Researcher: The binder, a nanobody, covers a mostly helical surface of N-alpha-acetyltransferase 15, a NatA auxiliary subunit-like protein.

Target: MPSSKPLPPKENALFKRILKCYEQKQYKNGLKFAKQILSNPKYTEHGETLAMKGLTLNCLGRKEEAYEYVRRGLRNDLKSHVCWHVYGLLQRSDKKYDEAIKCYRNALKWEKDNIQILRDLSLLQIQMRDLEGYRDTRYQLLMLRPTQRASWIGYAMSFHLLEEYKNALNILDTFLEQQVNIIFFYRFSN

Starting binder: QVQLVESGGGLVQAGGSLRLSCAASERIDSFNIMGWFRQAPGKEREFVAAIFSVLGGTDYADSVKGRFTISRDNNKNTISLQMNSLKPEDTAVYYCAALRSVIVRGRKEREMHWGQGTQVTVSS

Computed backbone of the complex, before any changes:
């Protein structure tokens, strides 16, 4: 049974509501929207919905059920960054950090520039003391969001943690010069 | 000395698209910021979009976010502004601008260079 079919507009809107409910910690409401999708026989095995239901169940403390749904979702959609990311989040919640990193890297294989997955990876790299991996991940985040202060600070911090203090200062100086140039440039707008 | 020449302006119906281009007489990688400003009749000049030399970061005015895209082509030595979903309110003369930091007699100075502008008119 192909379970990786795109959701039609109605079910896709419900799926986006699940994501928002998770972000807002409205877990019981998220489960209701997941059930609406899964109750349709055409989408009962929709991989990403199963994964998000499992993630929501994990947040409610129902870990055994969470793993069952996430594994089922991933089995149905092996090329989904959502399914892999969610499986990694479950592994992280169980303190299986090596396994969580493997899951995040699989997720990034299918969506290379996913900022949230990269942020989650960078946090685990710090916890595992993979400081060179952290620097590489923070560089990628900087390339994706080069106008954000946090991107520059995170990349500079990666050099600081490696005890490369001159490089950390050079990054911060580059950011400050960019900010001065931006202020000057915008002065020509009223 | 530095010359910026805009092209691609014209008349377009609301909802339509235009692509502006700006050719520079010097290499565009020598500028710290390049971008677009616009001025409608009877209004003050306003910022539209910028592209930064450092890592190619971009910024947009709130009024054009999601509709306009600035890009850079070092091989053609141009920047471009793709304008989609155009509205009558976008009607203006669009100016290419470039900022460069230089050292003049030991002091850092910032130079702003302007094109002559290209008219964009969006009809209802």
């Amino acid at each position: 049974m192909p379970s990786s079919k795109p959701l039609p507009p109605k079910e896709n809107a419900l799926f986006k509501r699940i994501l928002k409910c998770y972000e807002q910690k409205q877990y019981k409401n998220g489960l209701k929207f997941a059930k609406q999708i899964l109750s349709n026989p055409k989408y009962t095995e929709h991989g990403e919905t199963l994964a998000m239901k499992g993630l929501t169940l994990n947040c409610l403390g129902r870990k055994e059920e969470a793993y069952e749904y996430v594994r089922r979702g991933l089995r149905n959609d092996l090329k989904s960054h959502v399914c892999w990311h969610v499986y990694g989040l479950l592994q992280r919640s169980d303190k299986k950090y090596d396994e969580a990193i493997k899951c995040y890297r699989n997720a990034l294989k299918w969506e290379k520039d996913n900022i949230q997955i990269l942020r989650d990876l960078s946090l685990l790299q710090i916890q595992m003391r993979d400081l060179e991996g952290y620097r590489d991940t923070r560089y990628q985040l900087l390339m994706l969001r080069p106008t954000q202060r946090a991107s520059w600070i995170g990349y500079a911090m990666s050099f600081h943690l490696l005890e490369e203090y001159k490089n950390a200062l050079n990054i911060l100086d580059t950011f400050l010069e960019q900010q001065v140039n931006i202020i000057f440039f915008y002065r020509f707008s009223n | 000395q530095v010359q910026l020449v805009e092209s691609g302006g014209g008349l377009v119906q609301a909802g339509g698209s235009l692509r502006l281009s700006c050719a520079a007489s010097e290499r565009i990688d020598s500028f710290n910021i390049m971008g677009w400003f616009r001025q409608a009749p009877g209004k003050e000049r306003e910022f539209v979009a910028a592209i930064f030399s450092v890592l190619g970061g971009t910024d947009y005015a709130d009024s054009v976010k999601g509709r306009f895209t600035i890009s850079r082509d070092n091989n053609k030595n141009t920047i471009s502004l793709q304008m989609n979903s155009l509205k009558p309110e976008d009607t203006a003369v669009y100016y290419c601008a470039a900022l460069r930091s230089v050292i003049v007699r030991g002091r850092k100075e910032r130079e702003m260079h302007w094109g002559q502008g290209t008219q964009v008119t969006v009809s209802s």

What does that surface offer?

Modeller: Aromatic side chains around target Phe185, a polar edge at Glu177 and Asn181, and a hydrophobic patch around Leu142. Numbering is sequential along each chain, so residues above 124 are the target's. All structures and binding effects here come from computed models, not measurements.

Researcher: Take phenylalanine 52 to methionine, valine 54 to asparagine, leucine 55 to phenylalanine and leucine 99 to glutamate. Does this design gain or lose affinity?

Modeller: It gains predicted affinity and becomes the parent sequence. In CDR2, Phe55 keeps leucine's contacts with Leu142 and Pro146 and adds Tyr139, Met143 and Trp152, plausibly because a ring covers more hydrophobic surface. Met52 adds Gln178, while Asn54 gives up Thr174. In CDR3, Glu99 gains a hydrogen bond to the Phe185 backbone, though Ser101 loses one to Asn181.

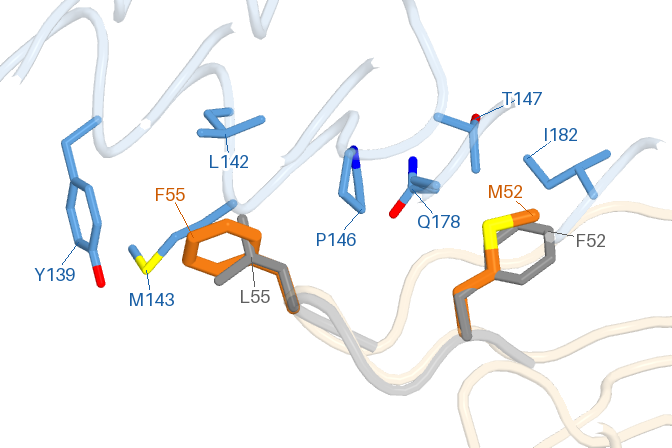
Leucine 55 to phenylalanine and phenylalanine 52 to methionine near Tyr139, Leu142 and Gln178, with old side chains gray, new ones orange and target residues blue. These views use one predicted model apiece and draw its polar contacts as dashes; the text follows the consensus of the predictions, so the two can differ.

Researcher: Do isoleucine 33 to leucine, asparagine 54 to histidine and arginine 110 to phenylalanine make the association less stable?

Modeller: Yes, it is predicted to be less stable. Phe110 in CDR3 still touches Val180 and Phe184 but cannot make arginine's salt bridge to Glu177 or hydrogen bond to Asn181, a likely cost. His54 trades Trp152 for Thr174, and Leu33 in CDR1 keeps the same partners.

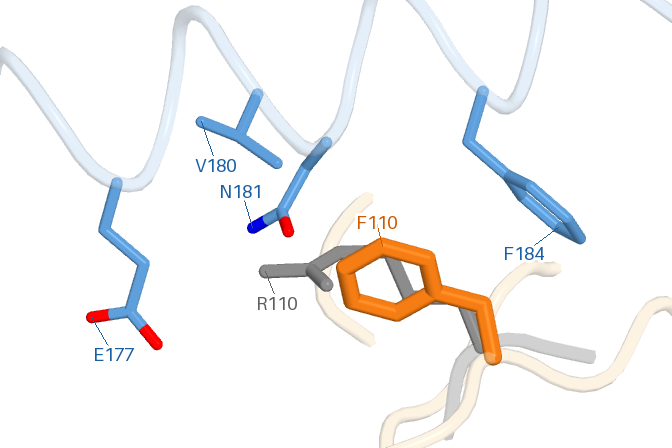
Arginine 110 to phenylalanine beside target Glu177, Val180, Asn181 and Phe184.

Researcher: Do isoleucine 33 to phenylalanine, phenylalanine 55 to valine, threonine 58 to serine and alanine 97 to tyrosine weaken or strengthen the association?

Modeller: They weaken it greatly in the prediction, leaving no reliable binding position. Positions 33 and 97 both lie against Phe185, where added rings may not fit, and valine probably covers less of the Leu142 patch.

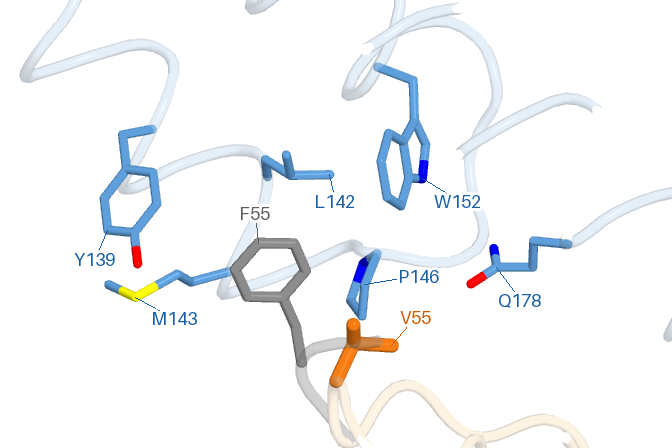
Phenylalanine 55 to valine, overlaid on the parent's pose, near target Tyr139, Leu142 and Met143.

Researcher: Is affinity gained or lost with methionine 34 to isoleucine, glycine 57 to leucine and serine 101 to alanine?

Modeller: Predicted affinity falls sharply, and the binder's placement is uncertain. The original residues only graze the target, so their contacts explain little. Gly57 may give CDR2 a shape that leucine disfavors.

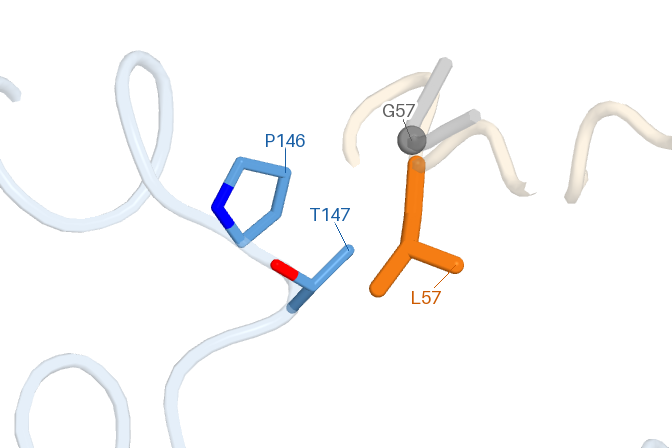
Glycine 57 to leucine beside target Pro146 and Thr147.

Researcher: Is the complex less stable with asparagine 32 to threonine, isoleucine 33 to valine, phenylalanine 55 to methionine and glycine 57 to valine?

Modeller: Yes, modelled stability drops. Thr32 keeps Asn181, but the shorter Val33 no longer reaches Ile182. Val57 takes up Pro146 as Met55 leaves it, and Met52 loses Thr147, suggesting poorer packing overall.

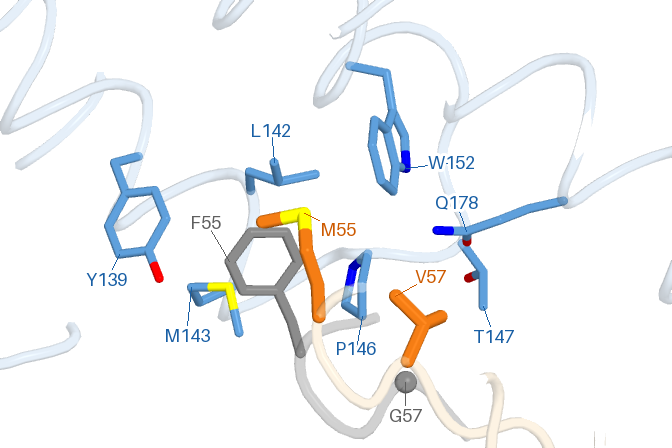
Phenylalanine 55 to methionine and glycine 57 to valine near target Met143, Pro146 and Thr147.

Researcher: Do aspartate 29 to serine, alanine 50 to leucine and glycine 56 to aspartate weaken or strengthen binding?

Modeller: They strengthen predicted binding, and this becomes the parent sequence. In CDR2, Ala50 touches only Phe185, whereas Leu50 also reaches Tyr186, perhaps filling space beside those rings. Positions 29 and 56 make no lasting contact before or after, though they could contribute indirectly.

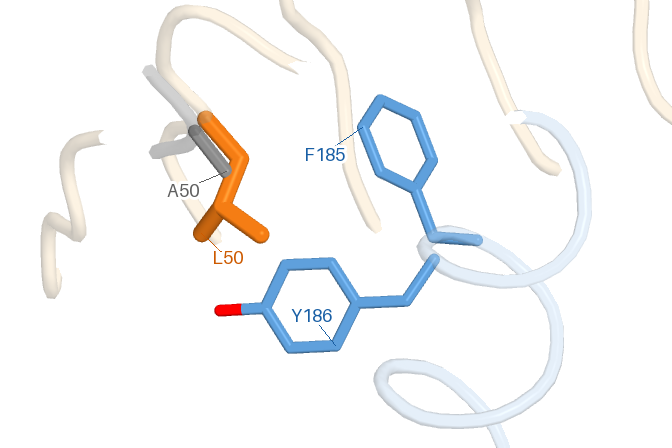
Alanine 50 to leucine beside target Phe185 and Tyr186.

Researcher: Does affinity rise or fall with threonine 58 to serine, aspartate 59 to threonine and arginine 110 to glycine?

Modeller: It is predicted to fall steeply, with no dependable pose. Glycine cannot supply Arg110's packing on Val180 and Phe184 or its bond to Asn181. The mutations also replace Asp59, which hydrogen bonds to Tyr186, so the cause is unresolved.

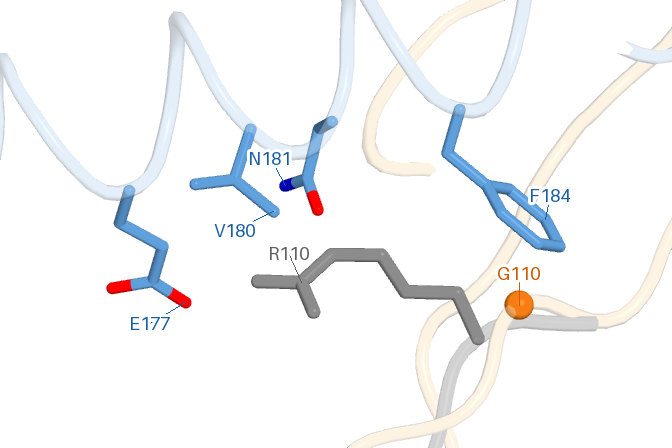
Arginine 110 to glycine near target Glu177, Val180, Asn181 and Phe184.

Researcher: Do aspartate 59 to methionine, arginine 100 to glutamate and glutamate 111 to tyrosine destabilize the association?

Modeller: No, it becomes more stable in the model, and all three enter the parent sequence. Met59 in CDR2 exchanges the Tyr186 hydrogen bond for packing on Thr147 and Ile182, which may suit a flexible, nonpolar chain. Phe55 loses Trp152. In CDR3, position 100 still has no persistent contact, and 111 still only brushes Phe184.

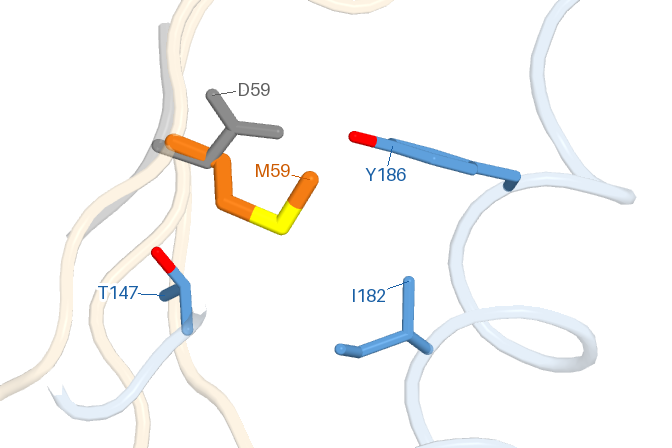
Aspartate 59 to methionine among target Thr147, Ile182 and Tyr186.

Researcher: Do isoleucine 33 to valine, glycine 35 to serine, phenylalanine 55 to valine and tyrosine 111 to tryptophan weaken or strengthen the association?

Modeller: They are predicted to weaken it severely, and no convincing pose emerges. Both valines shrink side chains that pack against the target, while Ser35 may crowd CDR1 near Phe185.

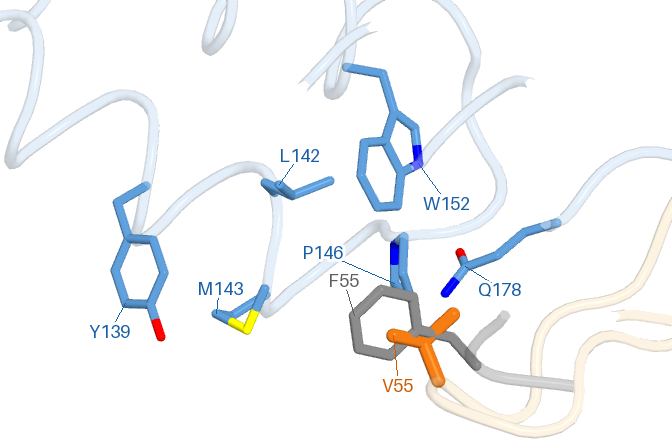
Phenylalanine 55 to valine near target Tyr139, Leu142, Met143 and Pro146.

Researcher: Tell me whether leucine 50 to tryptophan, methionine 52 to leucine, glutamate 99 to glutamine and serine 101 to proline gain or lose affinity.

Modeller: They lose much predicted affinity. Trp50 adds Thr147, Ile182 and a hydrogen bond to Tyr186, but Leu52 keeps only Gln178. Gln99 leaves Phe184 and shifts its backbone bond from Phe185 to Asn181. Framework Glu44 and Arg45 lose their hold on Phe188 and Asn190, so the bulky ring may be displacing the binder.

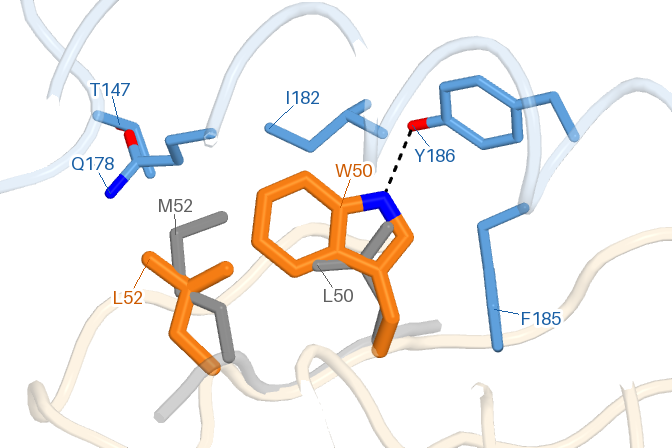
Leucine 50 to tryptophan and methionine 52 to leucine near target Gln178, Ile182 and Tyr186.

Researcher: Is the association less stable with asparagine 54 to valine, phenylalanine 55 to leucine, methionine 59 to aspartate and tyrosine 111 to glutamate?

Modeller: Yes, computed stability declines with these returns to starting residues. Val54 cannot make the hydrogen bond Asn54 forms with Gln178 in the parent, and Leu55 misses Tyr139. Asp59 regains its Tyr186 bond but surrenders Thr147 and Ile182.

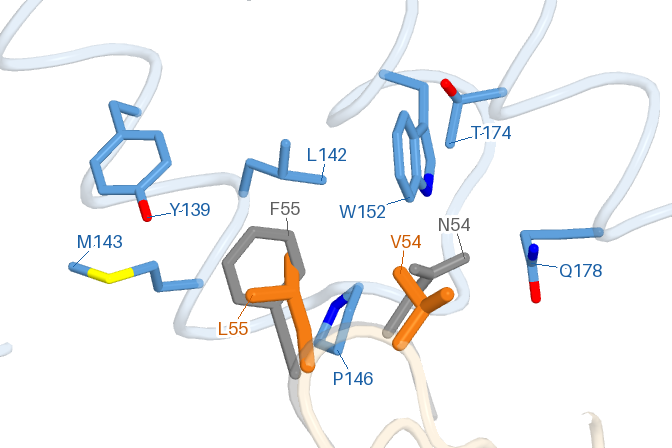
Phenylalanine 55 to leucine and asparagine 54 to valine near target Tyr139, Trp152 and Gln178.

Researcher: Do isoleucine 33 to leucine, glycine 57 to phenylalanine and methionine 59 to tyrosine weaken or strengthen binding?

Modeller: They weaken modelled binding greatly. Leu33 keeps its partners, but Phe57 takes over Thr147 and Ile182 while Tyr59 disengages. Leu50, Met52 and Asn54 also lose contacts, suggesting the rings disturb CDR2.

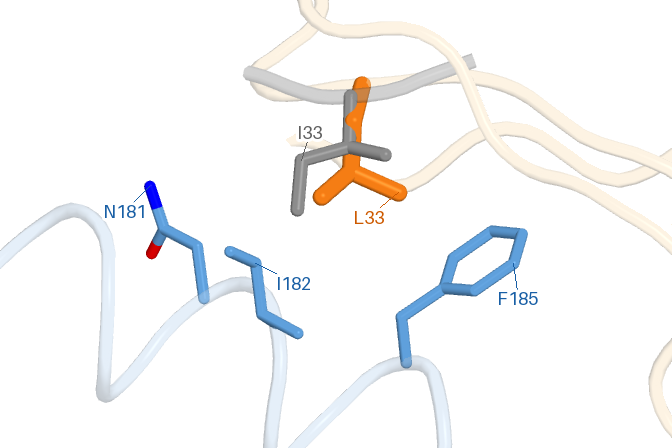
Isoleucine 33 to leucine beside target Asn181, Ile182 and Phe185.

Researcher: Is affinity gained or lost with leucine 50 to alanine, asparagine 54 to valine and phenylalanine 55 to glycine?

Modeller: A large loss is predicted. Ala50 falls short of Tyr186, Val54 leaves Trp152 and Gln178, and Gly55 merely skims Met143 and Pro146. Much of CDR2's grip appears to go.

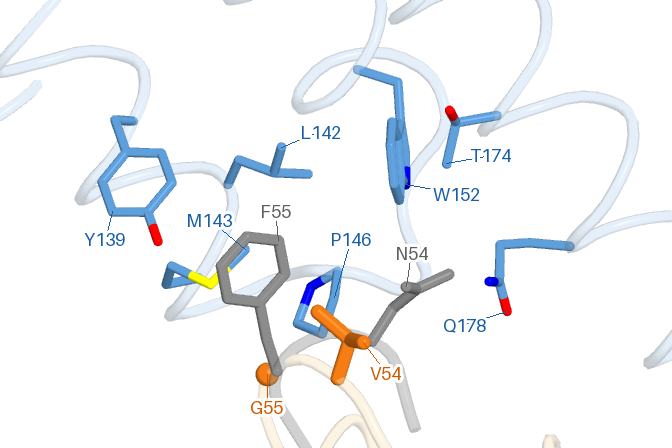
Phenylalanine 55 to glycine and asparagine 54 to valine near target Leu142, Trp152 and Gln178.

Researcher: Do isoleucine 33 to methionine, glycine 35 to glutamate, glutamate 99 to aspartate and tyrosine 111 to phenylalanine make the complex less stable?

Modeller: Yes, far less stable in the prediction, with no trustworthy placement. Glu35 may force a charge against Phe185, and Asp99 may be too short to bond to its backbone.

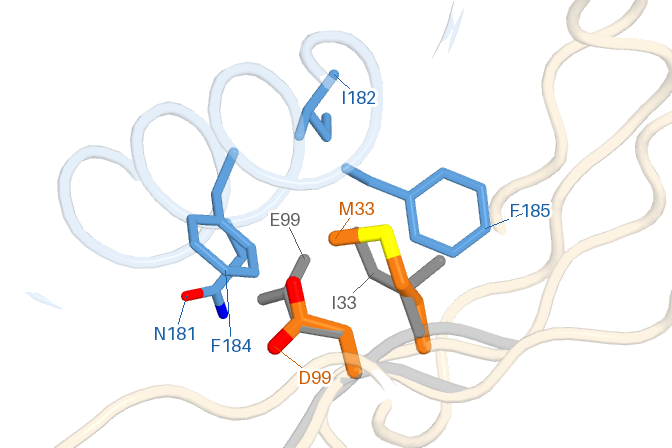
Isoleucine 33 to methionine and glutamate 99 to aspartate, overlaid on the parent's pose, near target Asn181 and Phe185.

Researcher: Do leucine 50 to alanine, phenylalanine 55 to glycine and arginine 110 to tyrosine weaken or strengthen the association?

Modeller: They sharply weaken the predicted association, and the pose is unresolved. The first two strip hydrophobic bulk from CDR2, and tyrosine lacks the positive charge that pairs with Glu177.

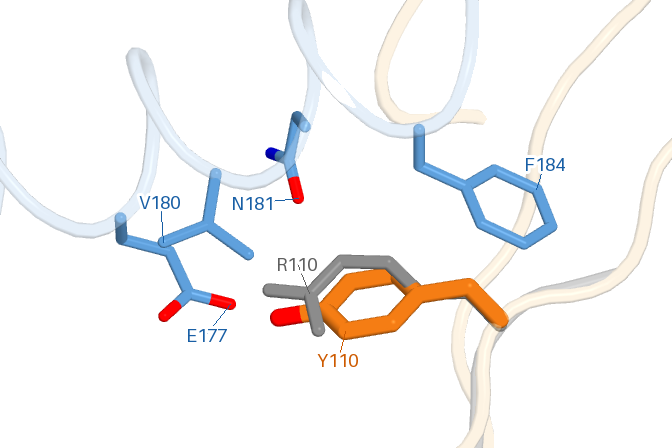
Arginine 110 to tyrosine, overlaid on the parent's pose, near target Glu177 and Asn181.

Researcher: Which design is best overall?

Modeller: The parent sequence carrying Ser29, Leu50, Met52, Asn54, Phe55, Asp56, Met59, Glu99, Glu100 and Tyr111. It is predicted to bind far better than the start, with a confidently modelled interface.

Final binder: QVQLVESGGGLVQAGGSLRLSCAASERISSFNIMGWFRQAPGKEREFVALIMSNFDGTMYADSVKGRFTISRDNNKNTISLQMNSLKPEDTAVYYCAAEESVIVRGRKERYMHWGQGTQVTVSS

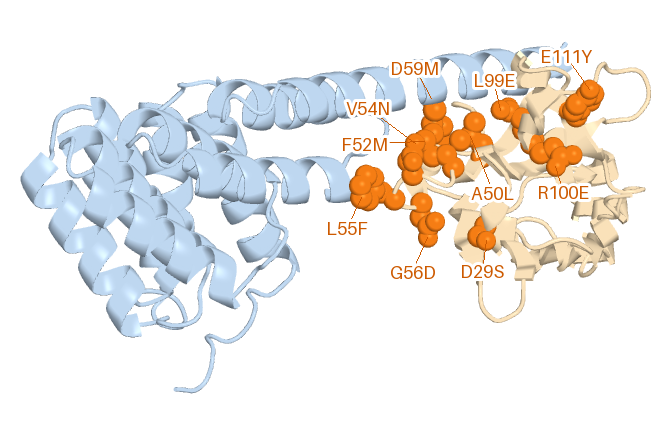
The final complex, with the target pale blue, the binder pale orange and side chains that differ from the start as orange spheres.

Researcher: What does this target want from a binder?

Modeller: Mutations come in groups, so individual preferences are inferences. The predictions favor hydrophobic packing around target Phe185, Tyr186 and Phe188 from binder Ile33, Leu50, Met112 and framework Phe37, Phe47 and Trp114. They favor an aromatic ring at 55 on the Leu142 patch, and flexible methionines at 52 and 59 against Thr147 and Ile182.

The favored polar pairings are binder Arg110 and Lys108 with Glu177, Asn54 with Gln178, Glu99 with the Phe185 backbone, and Arg45 with the Phe188 and Asn190 backbone. The predictions argue against shrinking Phe55, replacing Ile33 or Arg110, enlarging Gly35 or Gly57, and putting bulky rings at 50 or 97.